# An antibody Fv against an HxlR-type helix-turn-helix protein

The surface covered by this antibody Fv consisted of a short loop and the helices around it, with charged side chains scattered among small nonpolar patches. It belonged to an HTH hxlR-type domain-containing protein. Every structure and binding outcome described here was computed, and none was measured.

Target sequence: MDRGNAFDPDCPTRVVLDRIGDKWTVLVIGALEDGPLRFTEVRTRIGGVAPKVLTQTLRAMERDGLLTRTVHAQVPPRVDYELTALGTSLTAPIAMLTDWAESHLTQILASREGYDAALDAR

Starting Fv: VH: EVQLVQSGAEVKKPGSSVKVSCKASGGSFSSDTFSWVRQAPGQGLEWMGGIIPENDYTNYAQKFQGRVTITADESTSTAYMELSSLRSEDTAVYYCARKEKDEEDGKRYIQSWGQGTLVTVSS VL: NFMLTQPHSVSESPGKTVTISCTRSSGSIVIHPVYWYQQRPGSAPTTVIYRDDYRPSGVPDRFSGSIDSSSNSASLTISGLKTEDEADYYCQSKDILGRRPVFGGGTKLTVL

Backbone model:
């Protein structure tokens, strides 16, 4: 098994890291964590995402093998999105990163305020 | 019919530890989520933590971080919860709960609970 | 961190309708799925509503769930109330990405 090198600018690993660093990808994984949802359910759960952006995000995730899009034959057709095993495997790493961010939010915001105040004093 | 069978009641002294088992039958053990929920006498339900056995992903309530350890043994289809440094306020019924995928809509929810294990901490 | 606030108790007569509320203190109730559990005295809980408004097989359709974004609350509604519905009811939701589920304080339903 040949592992990538993210510090090589031409390494395909950077494409993967860019995908999982996208906030809409993270939020879609969170929304689908407990099973399949339709497009409108995903959009409602995430909130604040334009339909075109969500469509692009879901397509990119499908292309990367993180979710499947299933069209159920009925009238009108029902379309469900569900995480694959690969997509589900991202749930734990992402949860660890979001827990870190939430646990340090006050510290980070205080640092930002201090930085901004120092700039204004200049 | 009960699909989760927990170990029997225990009486413990303050400062000791307890390990409660939860044996699952039927279904796919490794991909389900097993949660531990306790209920002190006359009180509400309190989530303690959970595990997904196949990837060892554990998650604990902040209140129990550092005192609780949740593990799973796939070969015996058994989940475990160990609570250390016991105090009298840890006297409670401890439940395991199994979140499984609904066969029709694919959504996950708790479909079975263990019978509960009374842990009494007394001096 | 967030809390789910439920009334301590509610009561209603057989055949009537009762609604049990569950208000989330911070973060959007719409974003995070809500689950409802029934616990009869001396018994383990059982799920009566999952993912806001779905019923497990075997749960009567007189149990329903709903979400109100304006009040940031969920509701469990039991119509055609029966004496066997007398129980404690708990709501549950989770924080970001399902890390730490939280139970509401519980509501004792009395049918009289």
């Amino acid at each position: 098994m040949d592992r990538g090198n993210a510090f090589d600018p031409d390494c395909p690993t950077r494409v993967v890291l860019d995908r999982i660093g996208d906030k809409w990808t993270v939020l879609v994984i969170g929304a689908l964590e407990d099973g399949p949802l339709r497009f409108t359910e995903v959009r409602t759960r995430i909130g604040g995402v334009a339909p075109k952006v969500l469509t692009q995000t879901l397509r990119a995730m499908e292309r990367d093998g993180l979710l499947t899009r299933t069209v159920h034959a009925q009238v009108p057709p029902r379309v469900d999105y569900e995480l694959t095993a690969l997509g589900t495997s991202l749930t734990a790493p992402i949860a660890m990163l979001t827990d870190w961010a939430e646990s340090h939010l006050t510290q980070i915001l205080a640092s930002r305020e201090g930085y901004d105040a120092a700039l204004d004093a200049r | 019919e009960v699909q989760l069978v927990q170990s029997g009641a225990e009486v413990k002294k303050p400062g000791s530890s307890v390990k409660v088992s939860c044996k699952a039958s039927g279904g796919s053990f490794s991909s389900d989520t097993f949660s531990w929920v306790r209920q002190a006498p006359g009180q509400g339900l309190e989530w303690m933590g959970g595990i997904i056995p196949e990837n060892d992903y554990t998650n604990y309530a902040q209140k129990f971080q550092g005192r609780v350890t949740i593990t799973a043994d796939e070969s015996t289809s058994t989940a475990y919860m160990e609570l250390s440094s016991l105090r009298s306020e840890d006297t409670a019924v401890y439940y395991c709960a199994r979140k499984e995928k609904d066969e029709e809509d694919g959504k996950r929810y708790i479909q079975s609970w263990g019978q509960g294990t009374l842990v009494t901490v007394s001096s | 961190n967030f809390m789910l606030t439920q009334p301590h108790s509610v009561s209603e007569s057989p055949g009537k309708t009762v609604t049990i509320s569950c208000t989330r203190s911070s973060g959007s109730i719409v974003i995070h799925p809500v689950y409802w559990y029934q616990q009869r005295p001396g018994s383990a809980p059982t799920t009566v509503i999952y993912r806001d408004d779905y019923r497990p097989s075997g749960v009567p359709d007189r149990f329903s769930g709903s979400i109100d974004s304006s009040s940031n609350s969920a509701s469990l509604t039991i119509s055609g109330l029966k004496t066997e519905d007398e129980a404690d009811y708990y709501c549950q939701s989770k924080d970001i990405l399902g890390r730490r589920p939280v139970f509401g304080g519980g509501t004792k339903l009395t049918v009289l």

Residues are numbered sequentially along each chain, without an antibody numbering scheme. Each design was made from, and compared with, the best one so far, called the template.

## The target's D34 loop and R45 helix

The variant with heavy-chain D105->L and G106->F was predicted to bind less strongly than the start. Both original CDR3 residues only grazed the target, D105 at target P36 and G106 along target D34, G35 and P36. With hydrophobic side chains in their place, the Fv could not be positioned reliably. Neither mutation could be blamed separately, and both were dropped.

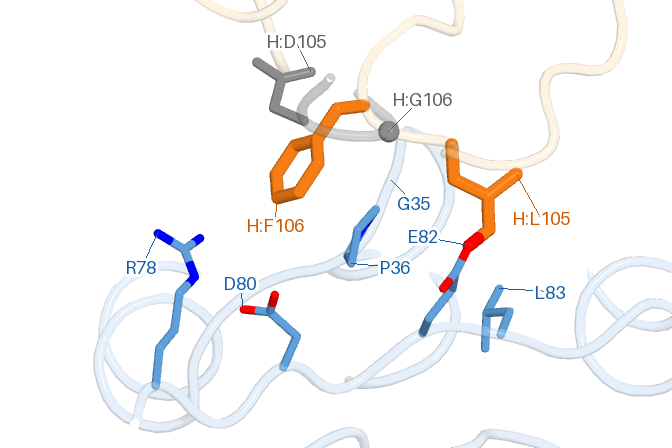
Heavy-chain D105->L and G106->F near target G35, P36 and E82, with old side chains in gray, new ones in orange and target residues in blue. Each close-up shows one of several predicted models, with close polar atoms joined by dashes; the text counts only contacts that most of the models share.

When the binder took on light-chain I31->S, the predicted result was an improvement in binding. In CDR1, the isoleucine had rested against target R45 and hydrogen-bonded to it through its own backbone. Serine instead bonded to the backbone of R45, and light-chain V30 gained a backbone hydrogen bond to the same residue. A small polar side chain may have let the loop settle better at this helix end. This design became the template.

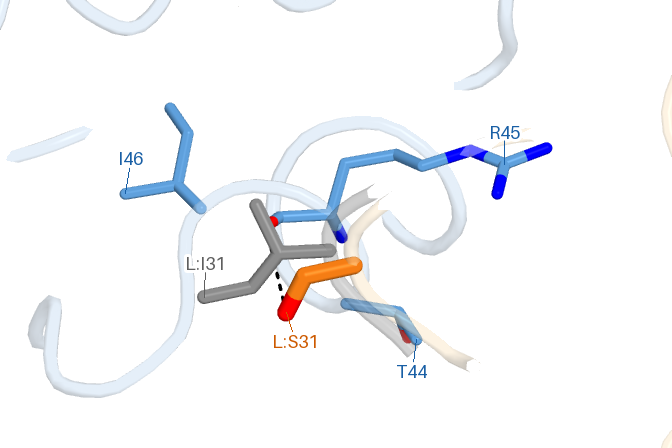
Light-chain I31->S beside target T44, R45 and I46.

In silico, heavy-chain R108->T lowered affinity sharply. The CDR3 arginine had lain against target D34, with their backbones hydrogen-bonded, whereas threonine gave no dependable model of the complex. Threonine has the same backbone groups, so its short, branched side chain presumably cost packing or altered the loop's shape. The arginine stayed.

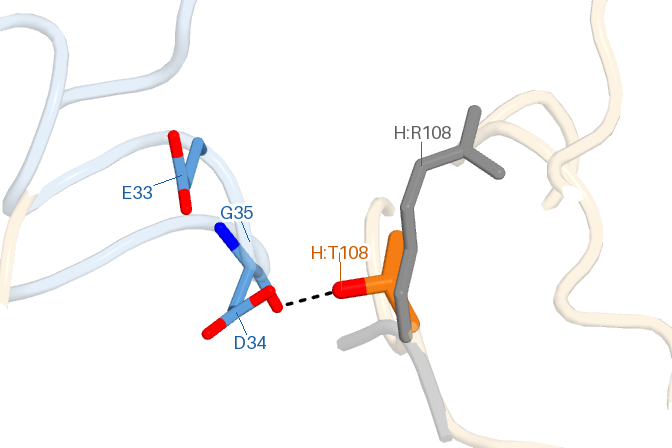
Heavy-chain R108->T beside target E33, D34 and G35.

The light-chain D52->K variant was expected to bind less strongly. This CDR2 aspartate had formed a salt bridge with target R45, and lysine would put a positive charge beside that arginine. Repulsion was a reasonable inference, although the variant's placement was too uncertain to confirm it. The template kept D52.

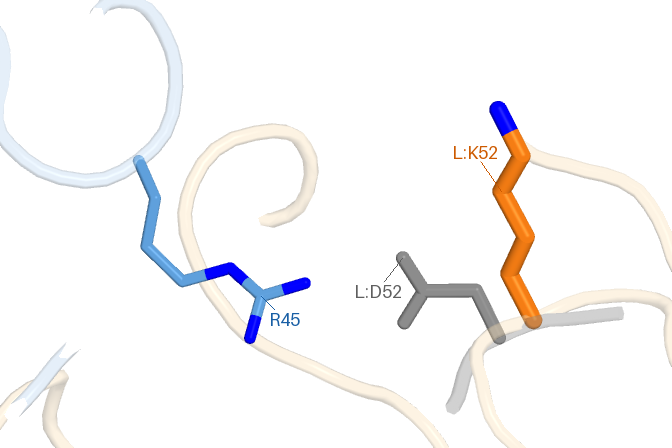
Light-chain D52->K beside target R45.

## Heavy-chain CDR3 beside target P36

Giving the binder heavy-chain G106->Q resulted in a large loss of predicted binding. The glycine had only skimmed target D34, G35, P36 and E82, yet replacing it left no convincing bound arrangement. Such light contacts did not explain the loss. The loop may have needed a backbone conformation that glycine adopts easily, or had little room for a side chain. The mutation was discarded.

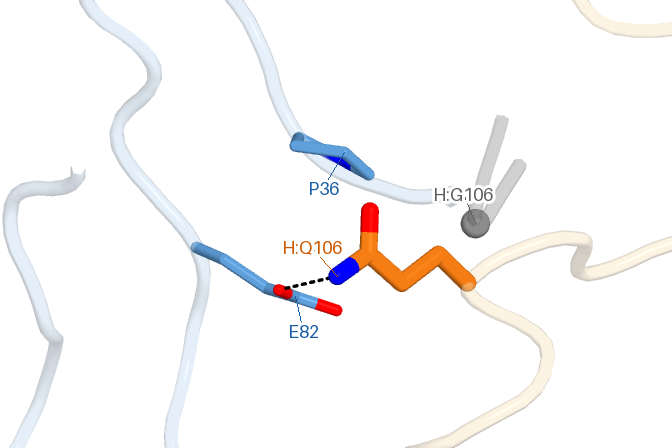
Heavy-chain G106->Q near target P36 and E82.

In the calculations, heavy-chain G106->I with light-chain S31->D greatly lowered affinity. The pair replaced both the glycine beside the target loop and the serine bonded to the backbone of target R45, and no trustworthy complex emerged. Since losing the glycine alone had already been costly, this said little about aspartate at light-chain position 31. Neither was kept.

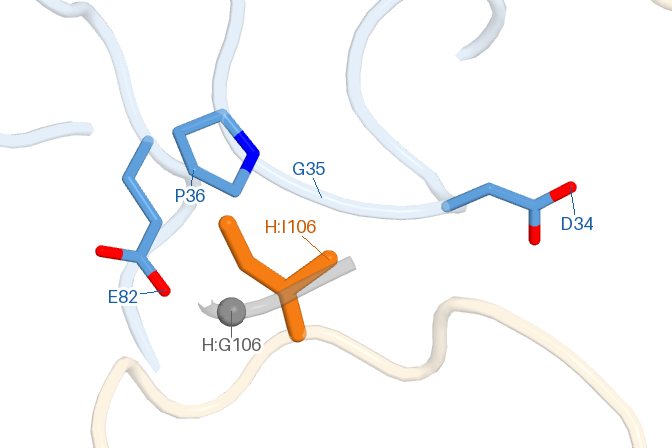
Heavy-chain G106->I, laid onto the template's pose, with target D34, G35, P36 and E82.

The variant combining heavy-chain G106->A and light-chain S31->R was predicted to bind far less strongly. Its contacts could not be read with confidence. Even a methyl group might have disturbed the heavy-chain loop, or arginine might have been repelled by target R45 where serine had made a hydrogen bond. The design could not separate these explanations, and the template stood.

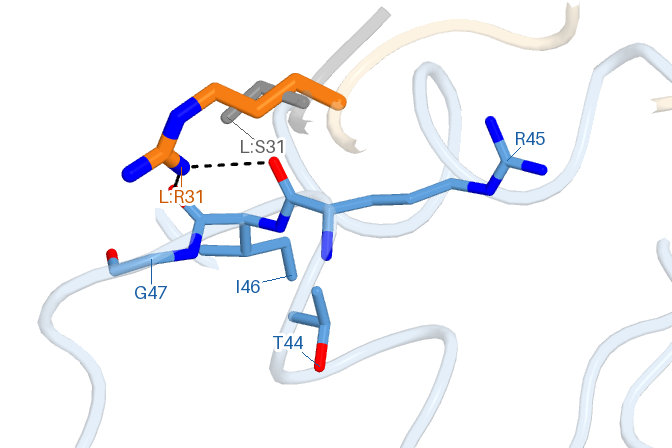
Light-chain S31->R near target T44, R45, I46 and G47.

## The light-chain loops and the heavy-chain rim

With heavy-chain R108->T and light-chain L97->F together, the computed result was a large loss of binding. In the template, R108 had held target D34, while L97 in light-chain CDR3 had touched target V26 and G30. The variant found no well-defined position on the target. R108->T had done similar damage alone, so the phenylalanine's effect remained unknown, and both were set aside.

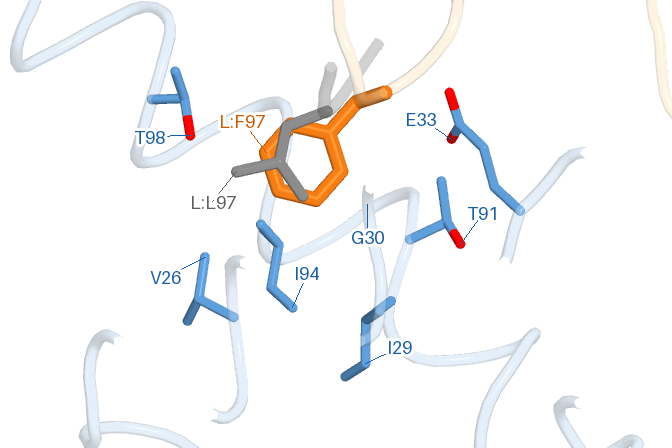
Light-chain L97->F among target V26, I29, G30, I94 and T98.

In silico, heavy-chain S30->E left affinity about the same. Neither serine nor glutamate at this CDR1 position made lasting contact with the target, which probably explained why the added charge was tolerated. Elsewhere, light-chain I96 picked up contact with target A31 without a clear benefit. The mutation was not carried forward.

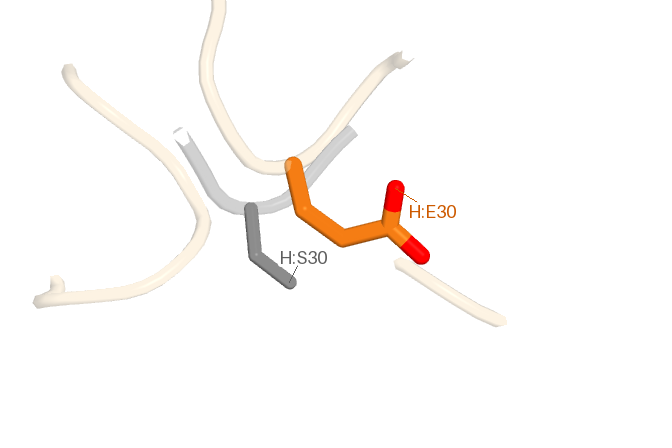
Heavy-chain S30->E, with no target residue near enough to be drawn.

The variant with light-chain P33->S and R100->Y was expected to bind much less strongly. The CDR1 proline had leaned on target R45, while the CDR3 arginine, salt-bridged to target D99 at the start, only brushed it in this template. No reliable complex was obtained. Losing proline's rigidity or losing a positive charge near an acidic residue could each have contributed, and neither mutation was retained.

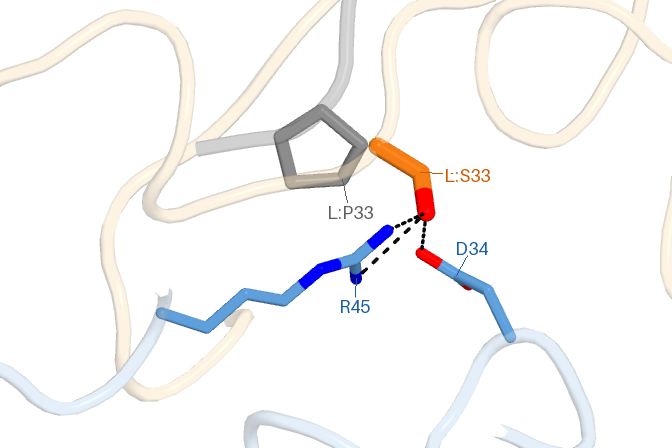
Light-chain P33->S near target D34 and R45.

## The helices on either side of the target loop

When the binder took on heavy-chain N55->F and K107->Y, predicted binding improved. In CDR2, N55 had scarcely reached target A92, whereas phenylalanine lay against target T88 and S89. In CDR3, K107 had hydrogen-bonded to the backbone of target P36, and tyrosine traded that for packing against target D34 and G35. Flat aromatic rings can cover such small residues well, though the credit could not be divided.

Light-chain R51 also gave up its hydrogen bond to the backbone of target D34, escaped the like charge of target R45 and formed a salt bridge with target E41. Light-chain K94 gained a salt bridge with target D34. Both mutations entered the template.

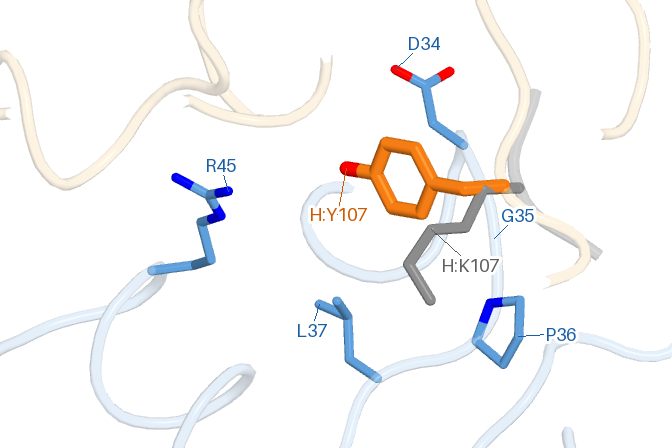
Heavy-chain K107->Y beside target D34, G35, P36 and L37.

In the calculations, light-chain H32->G raised affinity. The CDR1 histidine had made only glancing contact with target R45, while glycine hydrogen-bonded to it through the backbone. Light-chain S31 lost its own bond to R45, but light-chain I96 gained packing against target L27 and I46. Removing the ring seemed to allow a closer fit across both light-chain loops. The glycine was carried forward.

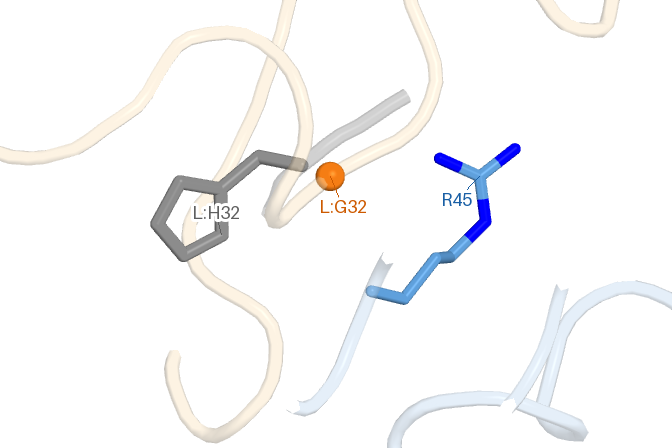
Light-chain H32->G beside target R45.

The variant with heavy-chain Y57->S and light-chain G98->T was predicted to bind more strongly. The CDR2 tyrosine had covered target A92 and A95. Serine still touched A92, and it hydrogen-bonded to that residue's backbone and to target T91. In light-chain CDR3, G98 had made no persistent contact, and threonine only just reached target E102.

Elsewhere, heavy-chain F55 extended to target A85, heavy-chain Q65 bonded to target D99, and light-chain R99 met target G30, while light-chain L97 left target V26. The serine's hydrogen bonds offered a plausible explanation, but neither mutation was tried alone. This design became the template.

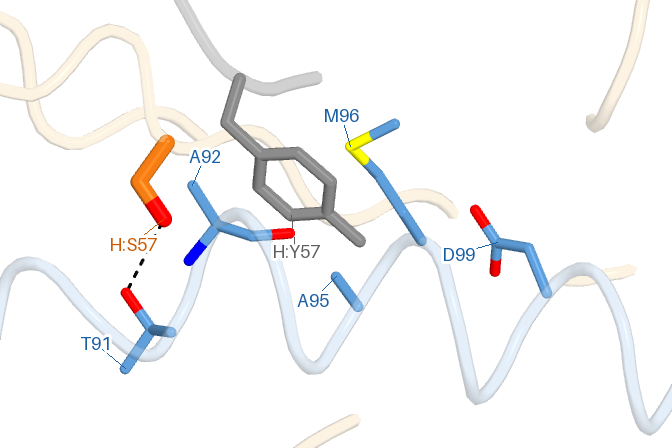
Heavy-chain Y57->S near target T91, A92, A95 and D99.

## The target's acidic patches and the surroundings of R45

Introducing heavy-chain Y107->F and light-chain R100->Y resulted in a loss of predicted binding. Phenylalanine preserved the packing against target D34 and G35. Light-chain R100, however, had by now formed salt bridges with target D99 and E102, and tyrosine kept only a faint contact with D99. Heavy-chain S57 also lost its hold on target T91 and A92. The contacts pointed toward the missing charge, without excluding a role for the Y107 hydroxyl. The template was unchanged.

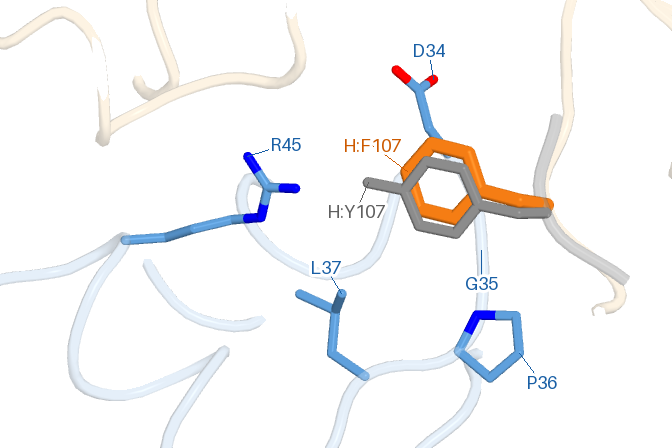
Heavy-chain Y107->F beside target D34, G35, P36 and L37.

In silico, light-chain G32->S lowered affinity. The glycine's backbone hydrogen bond to target R45 gave way to a marginal contact, and heavy-chain Q65 lost its bond to target D99. Both serine and histidine had now fared worse than glycine, suggesting that even a small side chain hindered the backbone geometry needed here. Glycine was retained.

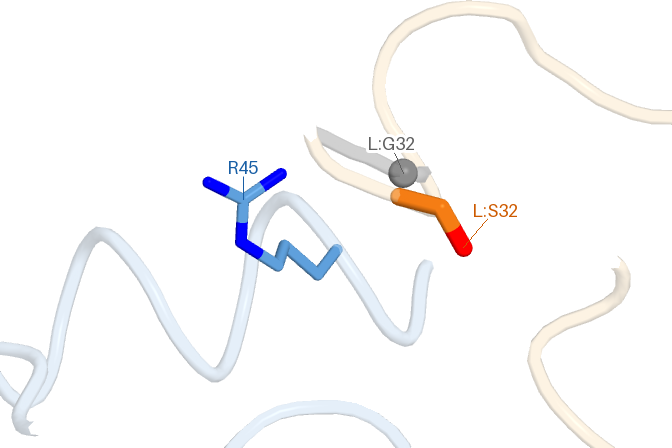
Light-chain G32->S beside target R45.

The variant with heavy-chain F55->H and light-chain I96->T was expected to bind less strongly. Histidine covered target A85, T88 and S89, as phenylalanine had. Threonine kept the isoleucine's contacts with target L27, G30 and A31 but no longer reached target R45 or I46. Both mutations made a packing residue more polar, so poorer nonpolar burial at either site could have been responsible. Neither was adopted.

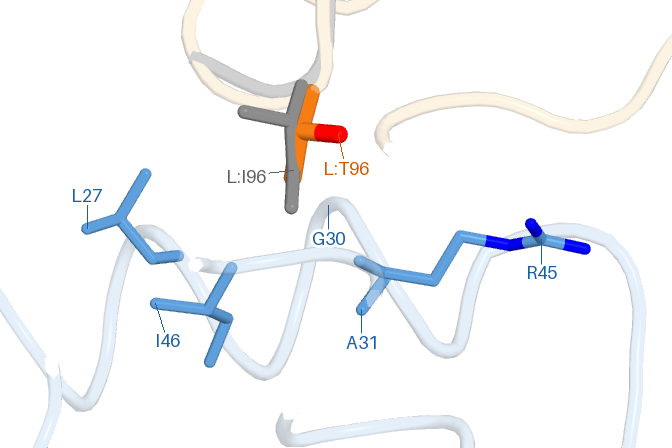
Light-chain I96->T among target L27, G30, A31, R45 and I46.

With heavy-chain G106->Y and light-chain K94->I, the computed result was a large loss of binding. The glycine had sat lightly along target D34, G35 and P36, and the CDR3 lysine had formed salt bridges with target E33 and D34 that isoleucine cannot make. The variant could not be placed with any certainty. Either mutation might have sufficed, and both were rejected.

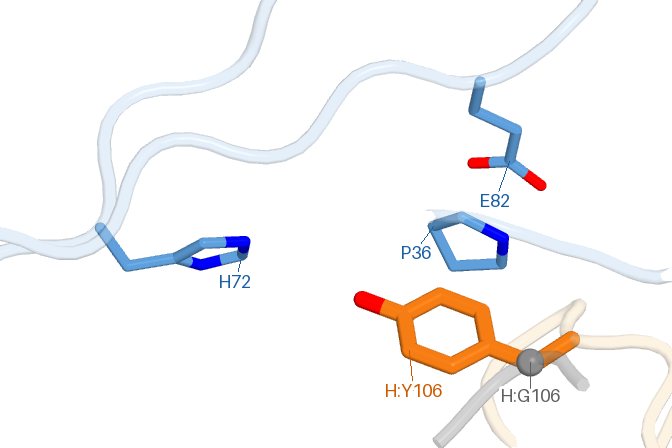
Heavy-chain G106->Y, laid onto the template's pose, with target P36, H72 and E82.

## The whole interface

The best design carried heavy-chain N55->F, Y57->S and K107->Y with light-chain I31->S, H32->G and G98->T. It was predicted to bind far better than the start, and its interface was modelled with confidence.

Final Fv: VH: EVQLVQSGAEVKKPGSSVKVSCKASGGSFSSDTFSWVRQAPGQGLEWMGGIIPEFDSTNYAQKFQGRVTITADESTSTAYMELSSLRSEDTAVYYCARKEKDEEDGYRYIQSWGQGTLVTVSS VL: NFMLTQPHSVSESPGKTVTISCTRSSGSIVSGPVYWYQQRPGSAPTTVIYRDDYRPSGVPDRFSGSIDSSSNSASLTISGLKTEDEADYYCQSKDILTRRPVFGGGTKLTVL

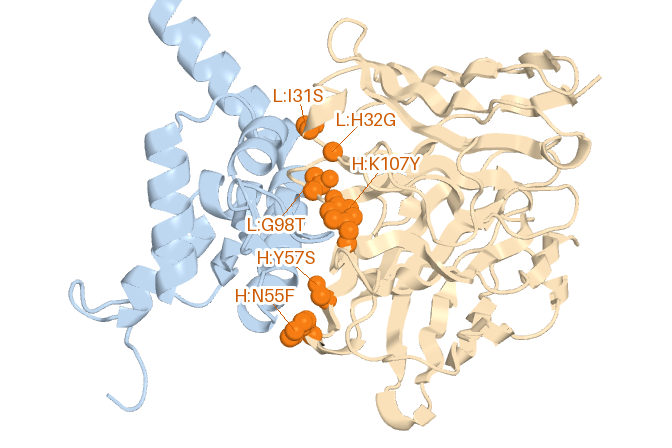
The final complex, with the target in pale blue, the binder in pale orange and side chains that differ from the start as orange spheres.

The predictions favored a binder that surrounded target D34, with salt bridges from heavy-chain K99 and light-chain K94, a hydrogen bond from light-chain Y35, a backbone pairing with heavy-chain R108, and an aromatic ring at heavy-chain position 107. Positive side chains also met the other acidic residues: light-chain R99 at target E33, light-chain R51 at target E41, heavy-chain K101 at target E82, and light-chain R100 at target D99 and E102.

Around target R45, they favored a compact light-chain CDR1 with serine at 31 and glycine at 32, and aspartate over lysine at light-chain 52. On the helices, the preferred designs had nonpolar side chains at light-chain 96 and heavy-chain 55 and a small hydrogen-bonding one at heavy-chain 57, although that evidence came from paired mutations.

The clearest things to avoid, according to the predictions, were replacing the glycine at heavy-chain 106 or light-chain 32, putting threonine at heavy-chain 108, and reversing the charge that faced target R45.